# Substitutions in a minibinder against LytR

The target is the sensory transduction protein LytR from Eubacteriales, possibly a single domain of it.

Target sequence: MRKLAVQINNNYAFINPQNIILITRKDRKSVIYSVSKTYSVNESLGRLEQLLDNVSFFRCHKGYIVNVEMVAEFTPYGNKTYLVTLMNTNETALITIDKAKEFRQKYCLE

Starting minibinder: MKEIRVKLPNGTEVILERDGNIFYVEAKNAKGDRKDFSAEINPSDSIQEKKDKAEDLVLDIAEARGFDDEDADYLVALFELLL

Computed backbone of the complex, before any changes:
Amino acid sequence: MRKLAVQINNNYAFINPQNIILITRKDRKSVIYSVSKTYSVNESLGRLEQLLDNVSFFRCHKGYIVNVEMVAEFTPYGNKTYLVTLMNTNETALITIDKAKEFRQKYCLE
Amino acid sequence: MKEIRVKLPNGTEVILERDGNIFYVEAKNAKGDRKDFSAEINPSDSIQEKKDKAEDLVLDIAEARGFDDEDADYLVALFELLL
């Protein structure tokens, strides 16, 4: 699998996509949580979504991209939203009801 | 310069603005506390790249002000009118 090239300030980092757990926005940056390191990168969530393959990665919410293989559990959370529990991290994501239906259709044996 | 002003149900006043290559958002709560962010777009950005930057800008102000998903979705839709 090809590495994800991202810009951190004026430098570049090269990330193995299979190590990525989730991506979100924090403090005006896209934050990539990987198994051993966290990266704050210049690229938008939409650009990162485009660069990553859409088989392994899923834009589950306007503010979150998750590695599908790391998704453990959906738990009810507020109105029309589930909390997403992920493997190998205490960070969580959100998924909308419509995206949860799409997730089940695309990635689940049902 | 294009600008949209909206008042959210919680009383927060939001300004969405495009001035040439600059996207801008400002949120002022009922107490008068103001938070604002801007982002510069590249003239060569595609419409999708501009949408992505506008969405990030709204996500950033939503994080700073604690907007719920419904309000954030509404602001994104409004910002797209400025593209």

All structures and outcomes here come from computational prediction, and real binding may differ.

## Round 1: I22->S

With I22->S, the design is predicted to bind far better. Neither side chain at this binder strand position makes steady contact with the target, so the contacts do not explain the gain. The variant becomes the template, the best design so far and the basis for the next comparison.

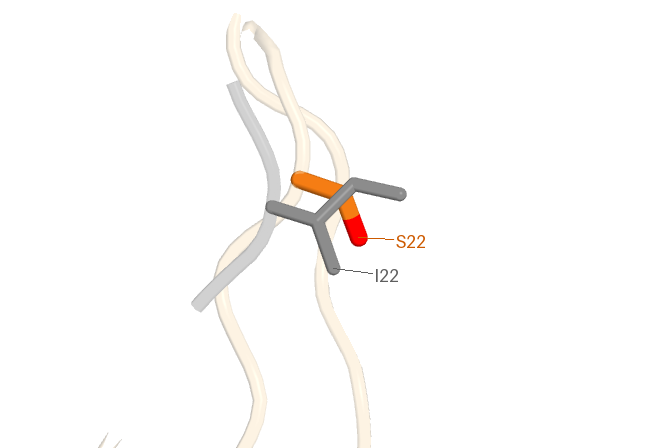
I22->S, with the old side chain gray and the new one orange; target residues, blue in close-ups, are too distant to be drawn here. Only one of the repeated predictions is pictured each time, with dashes for its possible hydrogen bonds; the discussion ignores those that don't recur across predictions.

## Round 2: F37->Y/E55->F

F37->Y/E55->F greatly reduces predicted binding. On the binder's fourth strand, Y37 rests against target R28 as F37 does. In the first helix, F55 trades a salt bridge with target R59 for packing against target K62, and binder D69 leaves target H61. An aromatic ring may suit this charged patch poorly, though neither substitution is isolated. The template stays.

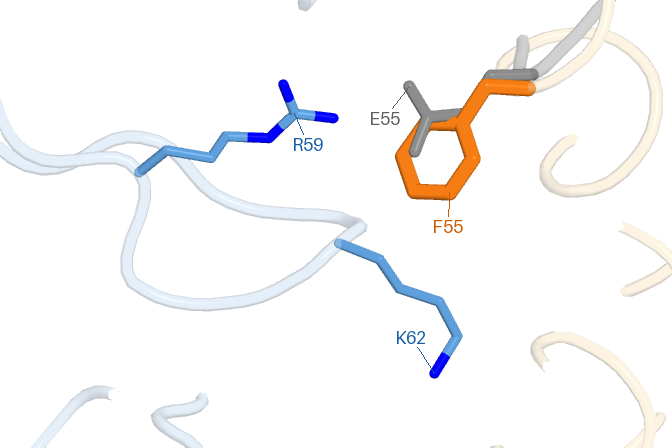
E55->F beside target R59 and K62.

## Round 3: F37->W/E63->N

The F37->W/E63->N variant is predicted to bind worse and is set aside. W37 retains contact with target R28. In the first helix, N63 removes a negative charge near target D27, but loses the hydrogen bond to that residue's backbone and only grazes target R25. Asparagine may be too short here, or tryptophan may be responsible.

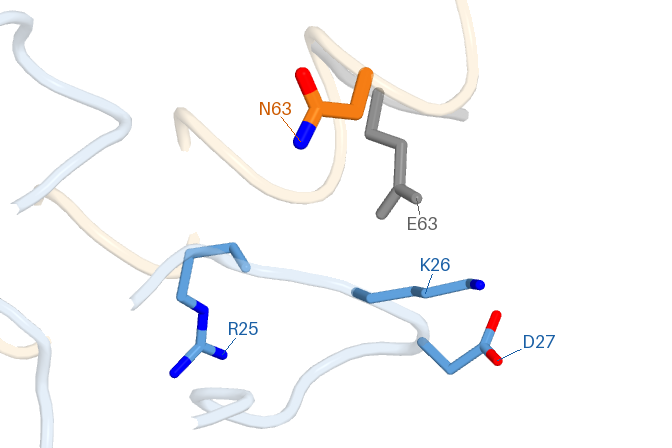
E63->N with target R25, K26 and D27.

## Round 4: L59->D/E63->H

L59->D/E63->H is predicted to be very harmful and is dropped. In the template, binder L59 lies against target R25, K62 and G63, while E63 bonds to the backbone of target D27. The variant cannot be placed reliably on the target. Burying a carboxylate in place of leucine is a plausible cause, although histidine may contribute.

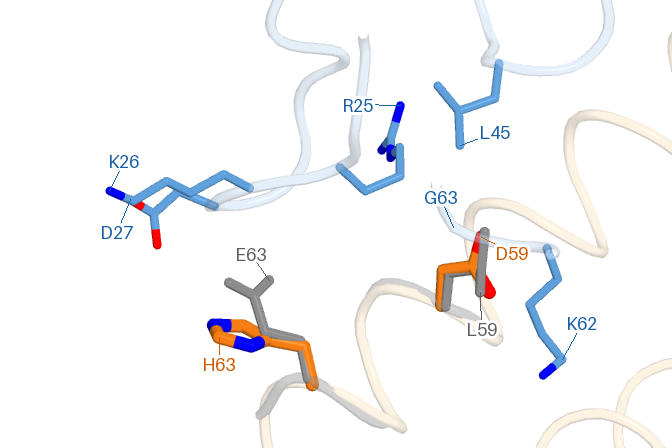
L59->D/E63->H laid onto the earlier pose, with target R25, K26, D27, L45, K62 and G63.

## Round 5: E55->Q/L59->V

Predicted binding is essentially unchanged by E55->Q/L59->V, so the template stands. The smaller V59 keeps leucine's hydrophobic contacts. Q55 only brushes target R59 and K62, suggesting that the salt bridge to R59 is dispensable. Elsewhere, binder D56 gains a hydrogen bond to the backbone of target L45, while E63 loses its own to target D27.

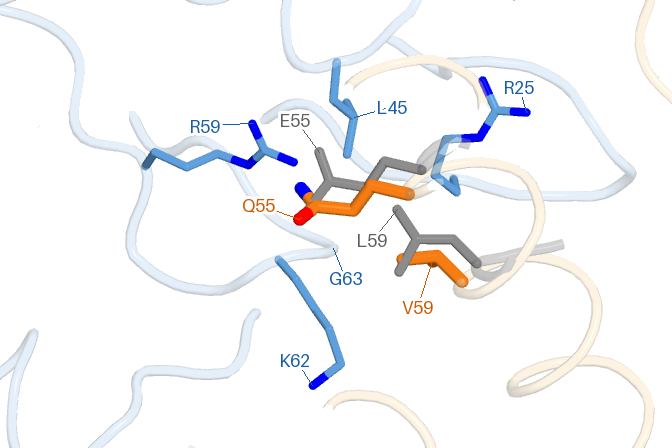
E55->Q/L59->V among target R25, L45, R59, K62 and G63.

## Round 6: E55->L/L57->F

With E55->L/L57->F, the design is predicted to bind much worse, and neither substitution is kept. L55 abandons target R59 for K62, and F57, in the same helix, loses leucine's marginal contact with target R28. Binder D60 and E63 also lose bonds to target R28 and D27, respectively. With rounds 2 and 5, this suggests that position 55 prefers a polar side chain.

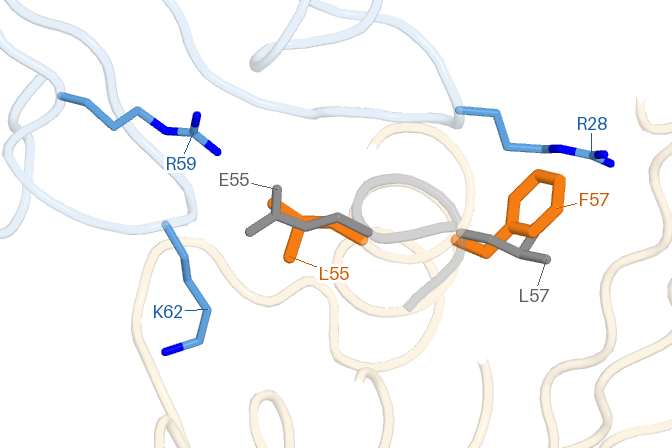
E55->L/L57->F with target R28, R59 and K62.

## Round 7: S38->D

S38->D is predicted to be harmless, but offers no gain and is not adopted. This strand position hydrogen-bonds to target R28 through its backbone both before and after, which may explain why the side chain matters little.

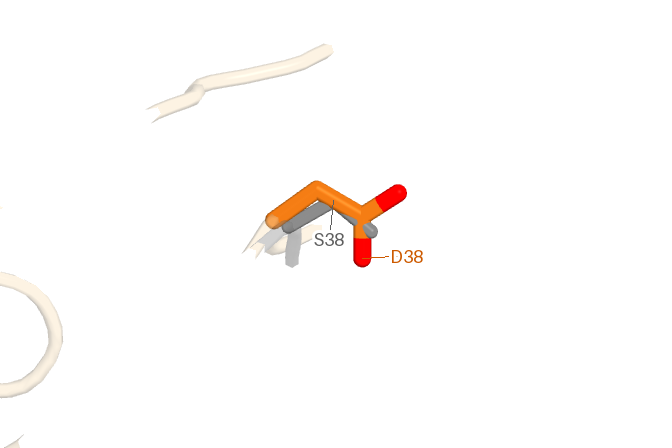
S38->D, with no target residue near enough to draw.

## Round 8: L59->V/E63->Q

L59->V/E63->Q improves predicted binding and becomes the template. V59 preserves the packing on target R25, K62 and G63. Q63 sheds the charge near target D27 and instead lies against target R25, hydrogen-bonding to its backbone. Binder E70 gains a salt bridge to target K80, while D60 loses contact with target R28.

Glutamine, neutral like asparagine but longer, may reach a backbone partner without repelling D27. Since V59 also appears in the neutral round 5, Q63 is the likelier contributor, though it is not tested alone.

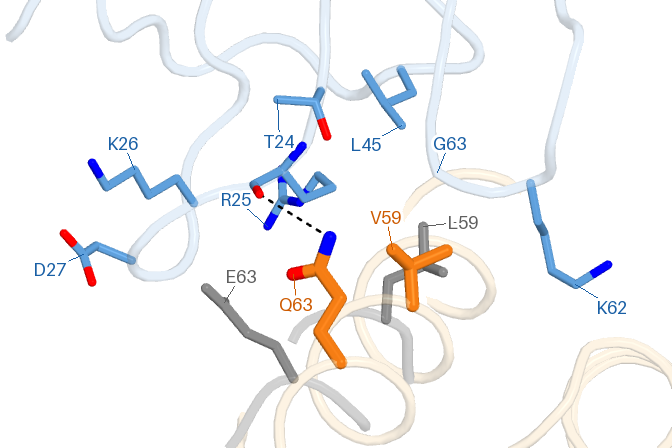
L59->V/E63->Q with target residues including R25, D27, K62 and G63.

## Round 9: D69->N/D73->W

Predicted binding falls sharply with D69->N/D73->W, which is discarded. Both positions lie in the binder's second helix. N69 loses light contacts with target H61, K62 and T96, and W73 replaces a salt bridge to K62 with packing on H61 and K62. Binder E55 pairs with that lysine, but the E70 bridge to target K80 disappears. The second helix seems to need its negative charge.

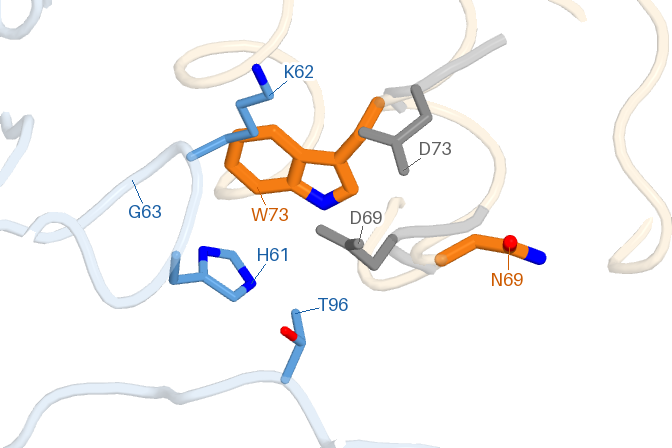
D69->N/D73->W with target H61, K62, G63 and T96.

## Round 10: E55->D/D56->I

E55->D/D56->I is predicted to bind far worse, and the template is retained. Binder E55 ordinarily pairs with target R59, while D56 touches target S44 and forms a salt bridge with target R25. The variant has no dependable placement. Isoleucine cannot complement arginine's charge, a plausible cause, although shortening residue 55 may also matter.

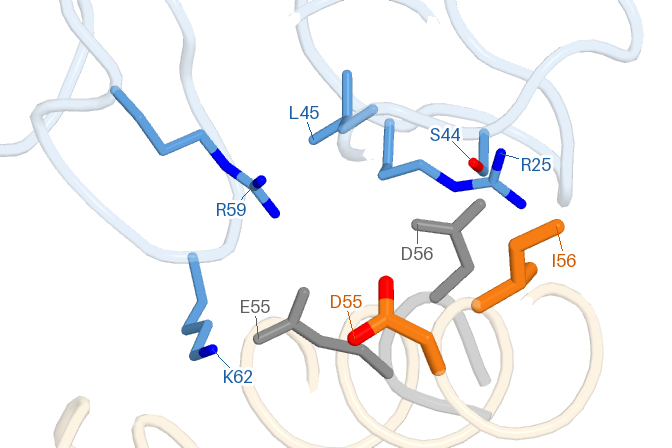
E55->D/D56->I with target R25, S44, L45, R59 and K62.

## Round 11: F23->L/E40->S

F23->L/E40->S is predicted to be helpful, and both substitutions join the template. These positions, on the binder's third and fourth strands, have no steady target contact before or after. The interface therefore offers no explanation, and their separate contributions are unknown.

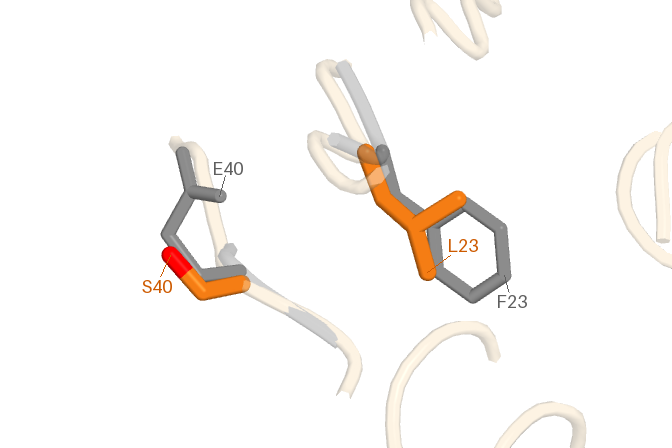
F23->L/E40->S, with no target residue close enough to show.

## Round 12: D33->E/D52->N

D33->E/D52->N leaves predicted binding about the same and is not carried forward. Position 33, on the fourth strand, makes no lasting target contact in either form. In the first helix, N52 sits against target G46 just as aspartate does.

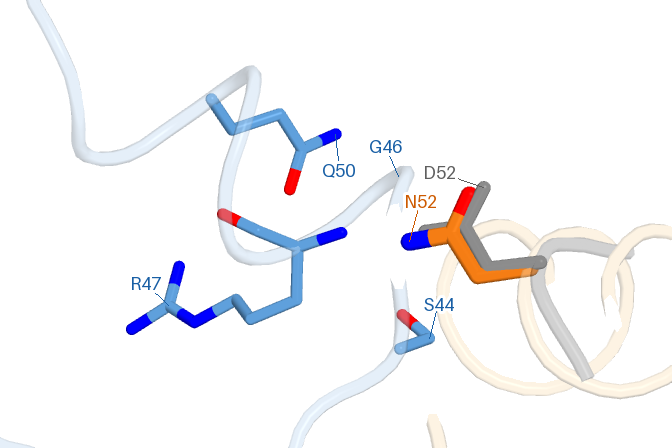
D52->N near target S44, G46, R47 and Q50.

## Round 13: D52->N

Alone, D52->N is also predicted to be neutral, and the template keeps D52. The similarly shaped amide preserves contact with target G46, suggesting that this packing needs no charge.

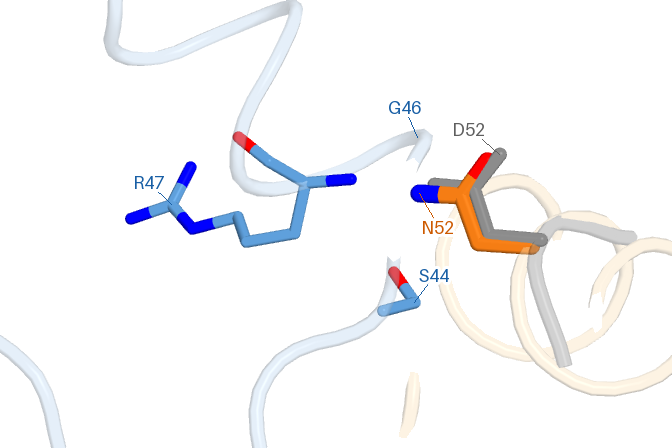
D52->N beside target S44, G46 and R47.

## Round 14: F37->W/D69->F

The F37->W/D69->F variant is predicted to bind much worse and is rejected. W37 still meets target R28, but F69 loses the template's salt bridge to target K62 and contact with target T96. Binder A72 and V76 also leave K62, although E55 pairs with it. The second helix probably loosens, but W37, shared with round 3, may contribute too.

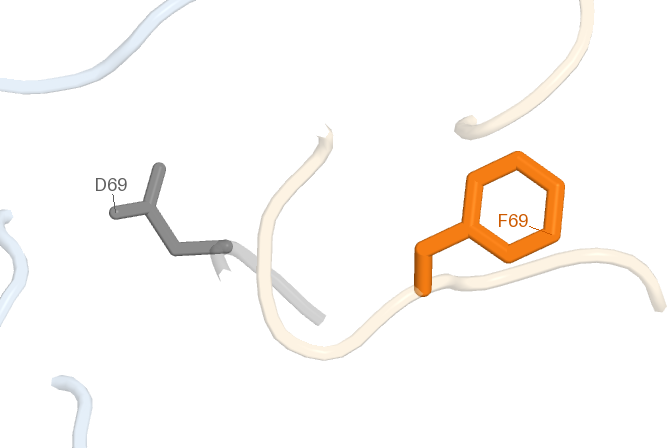
D69->F, with the old binder laid onto the new pose and no target residue near enough to draw.

## Round 15: Q63->Y/D73->N

Q63->Y/D73->N strongly reduces predicted binding, leaving the template in place. Y63 loses glutamine's packing and backbone hydrogen bond at target R25, perhaps because the ring fits poorly. N73 still touches target K62, but offers a neutral hydrogen bond instead of a salt bridge, and binder A72 loses contact with that lysine. Either substitution could account for the decline.

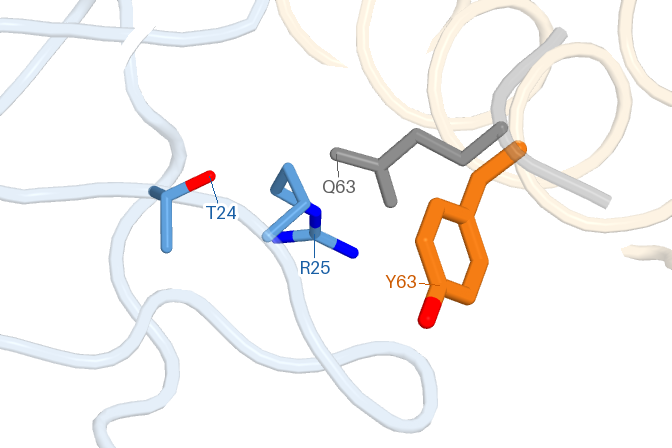
Q63->Y with target T24 and R25.

## Round 16: S38->N/D60->Q

S38->N/D60->Q is predicted to be very harmful and is not kept. N38 loses serine's faint contact with target R28. In the first helix, Q60 exchanges a salt bridge to target R25 for a hydrogen bond to the backbone of target D27. The binder shifts, separating its F37, D52 and E55 from target R28, G46 and R59, respectively. Since position 38 tolerates aspartate, the lost charge at 60 is the likelier cause.

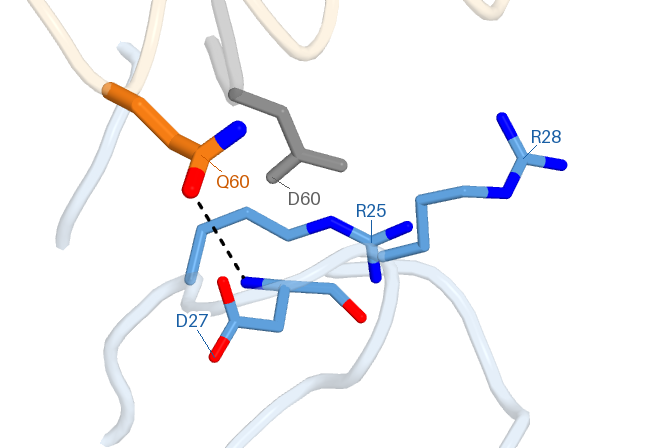
D60->Q with target R25, D27 and R28.

## Round 17: S38->D

On the current template, S38->D again leaves predicted binding essentially unchanged, and serine stays. Both residues only skim target R28, so the added charge apparently finds no useful partner.

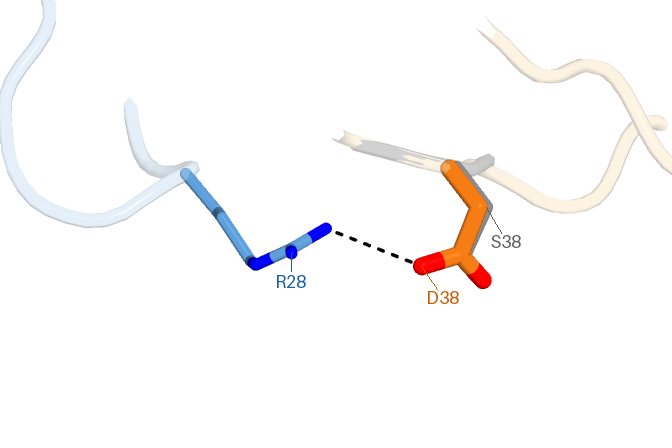
S38->D near target R28.

## What the predictions favor against LytR

The best design is the template from round 11, carrying I22->S/F23->L/E40->S/L59->V/E63->Q. It is predicted to bind far better than the starting design, with a confidently modelled interface.

Final sequence: MKEIRVKLPNGTEVILERDGNSLYVEAKNAKGDRKDFSASINPSDSIQEKKDKAEDLVVDIAQARGFDDEDADYLVALFELLL

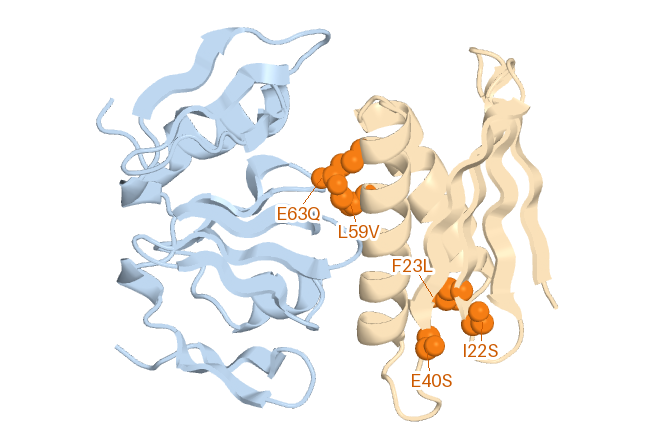
The final complex, with the target pale blue, the binder pale orange and side chains that differ from the start as orange spheres.

The predictions favor acidic side chains around an aliphatic contact. In the binder's first helix, D56 and D60 pair with target R25, while valine or leucine at 59 lies against target R25, K62 and G63. Glutamine at 63 reaches the R25 backbone without placing a negative charge near target D27. In the second helix, D69 and D73 pair with target K62, binder A72 and V76 pack against it, and E70 pairs with target K80.

Binder position 55 appears to accept glutamate or glutamine near target R59, and position 52 takes aspartate or asparagine against target G46. Binder F37 and the backbone of D36 engage target R28. Away from the interface, the predictions favor S22 and the L23/S40 pair, for reasons the contacts do not reveal.

The changes to avoid are removing the acids at binder positions 56, 60, 69 and 73, placing a charge at 59, and introducing bulky hydrophobic or aromatic side chains at 37, 55 or 63 in place of the existing ones. Each of these cautions rests on paired substitutions, so the individual effects remain inferences.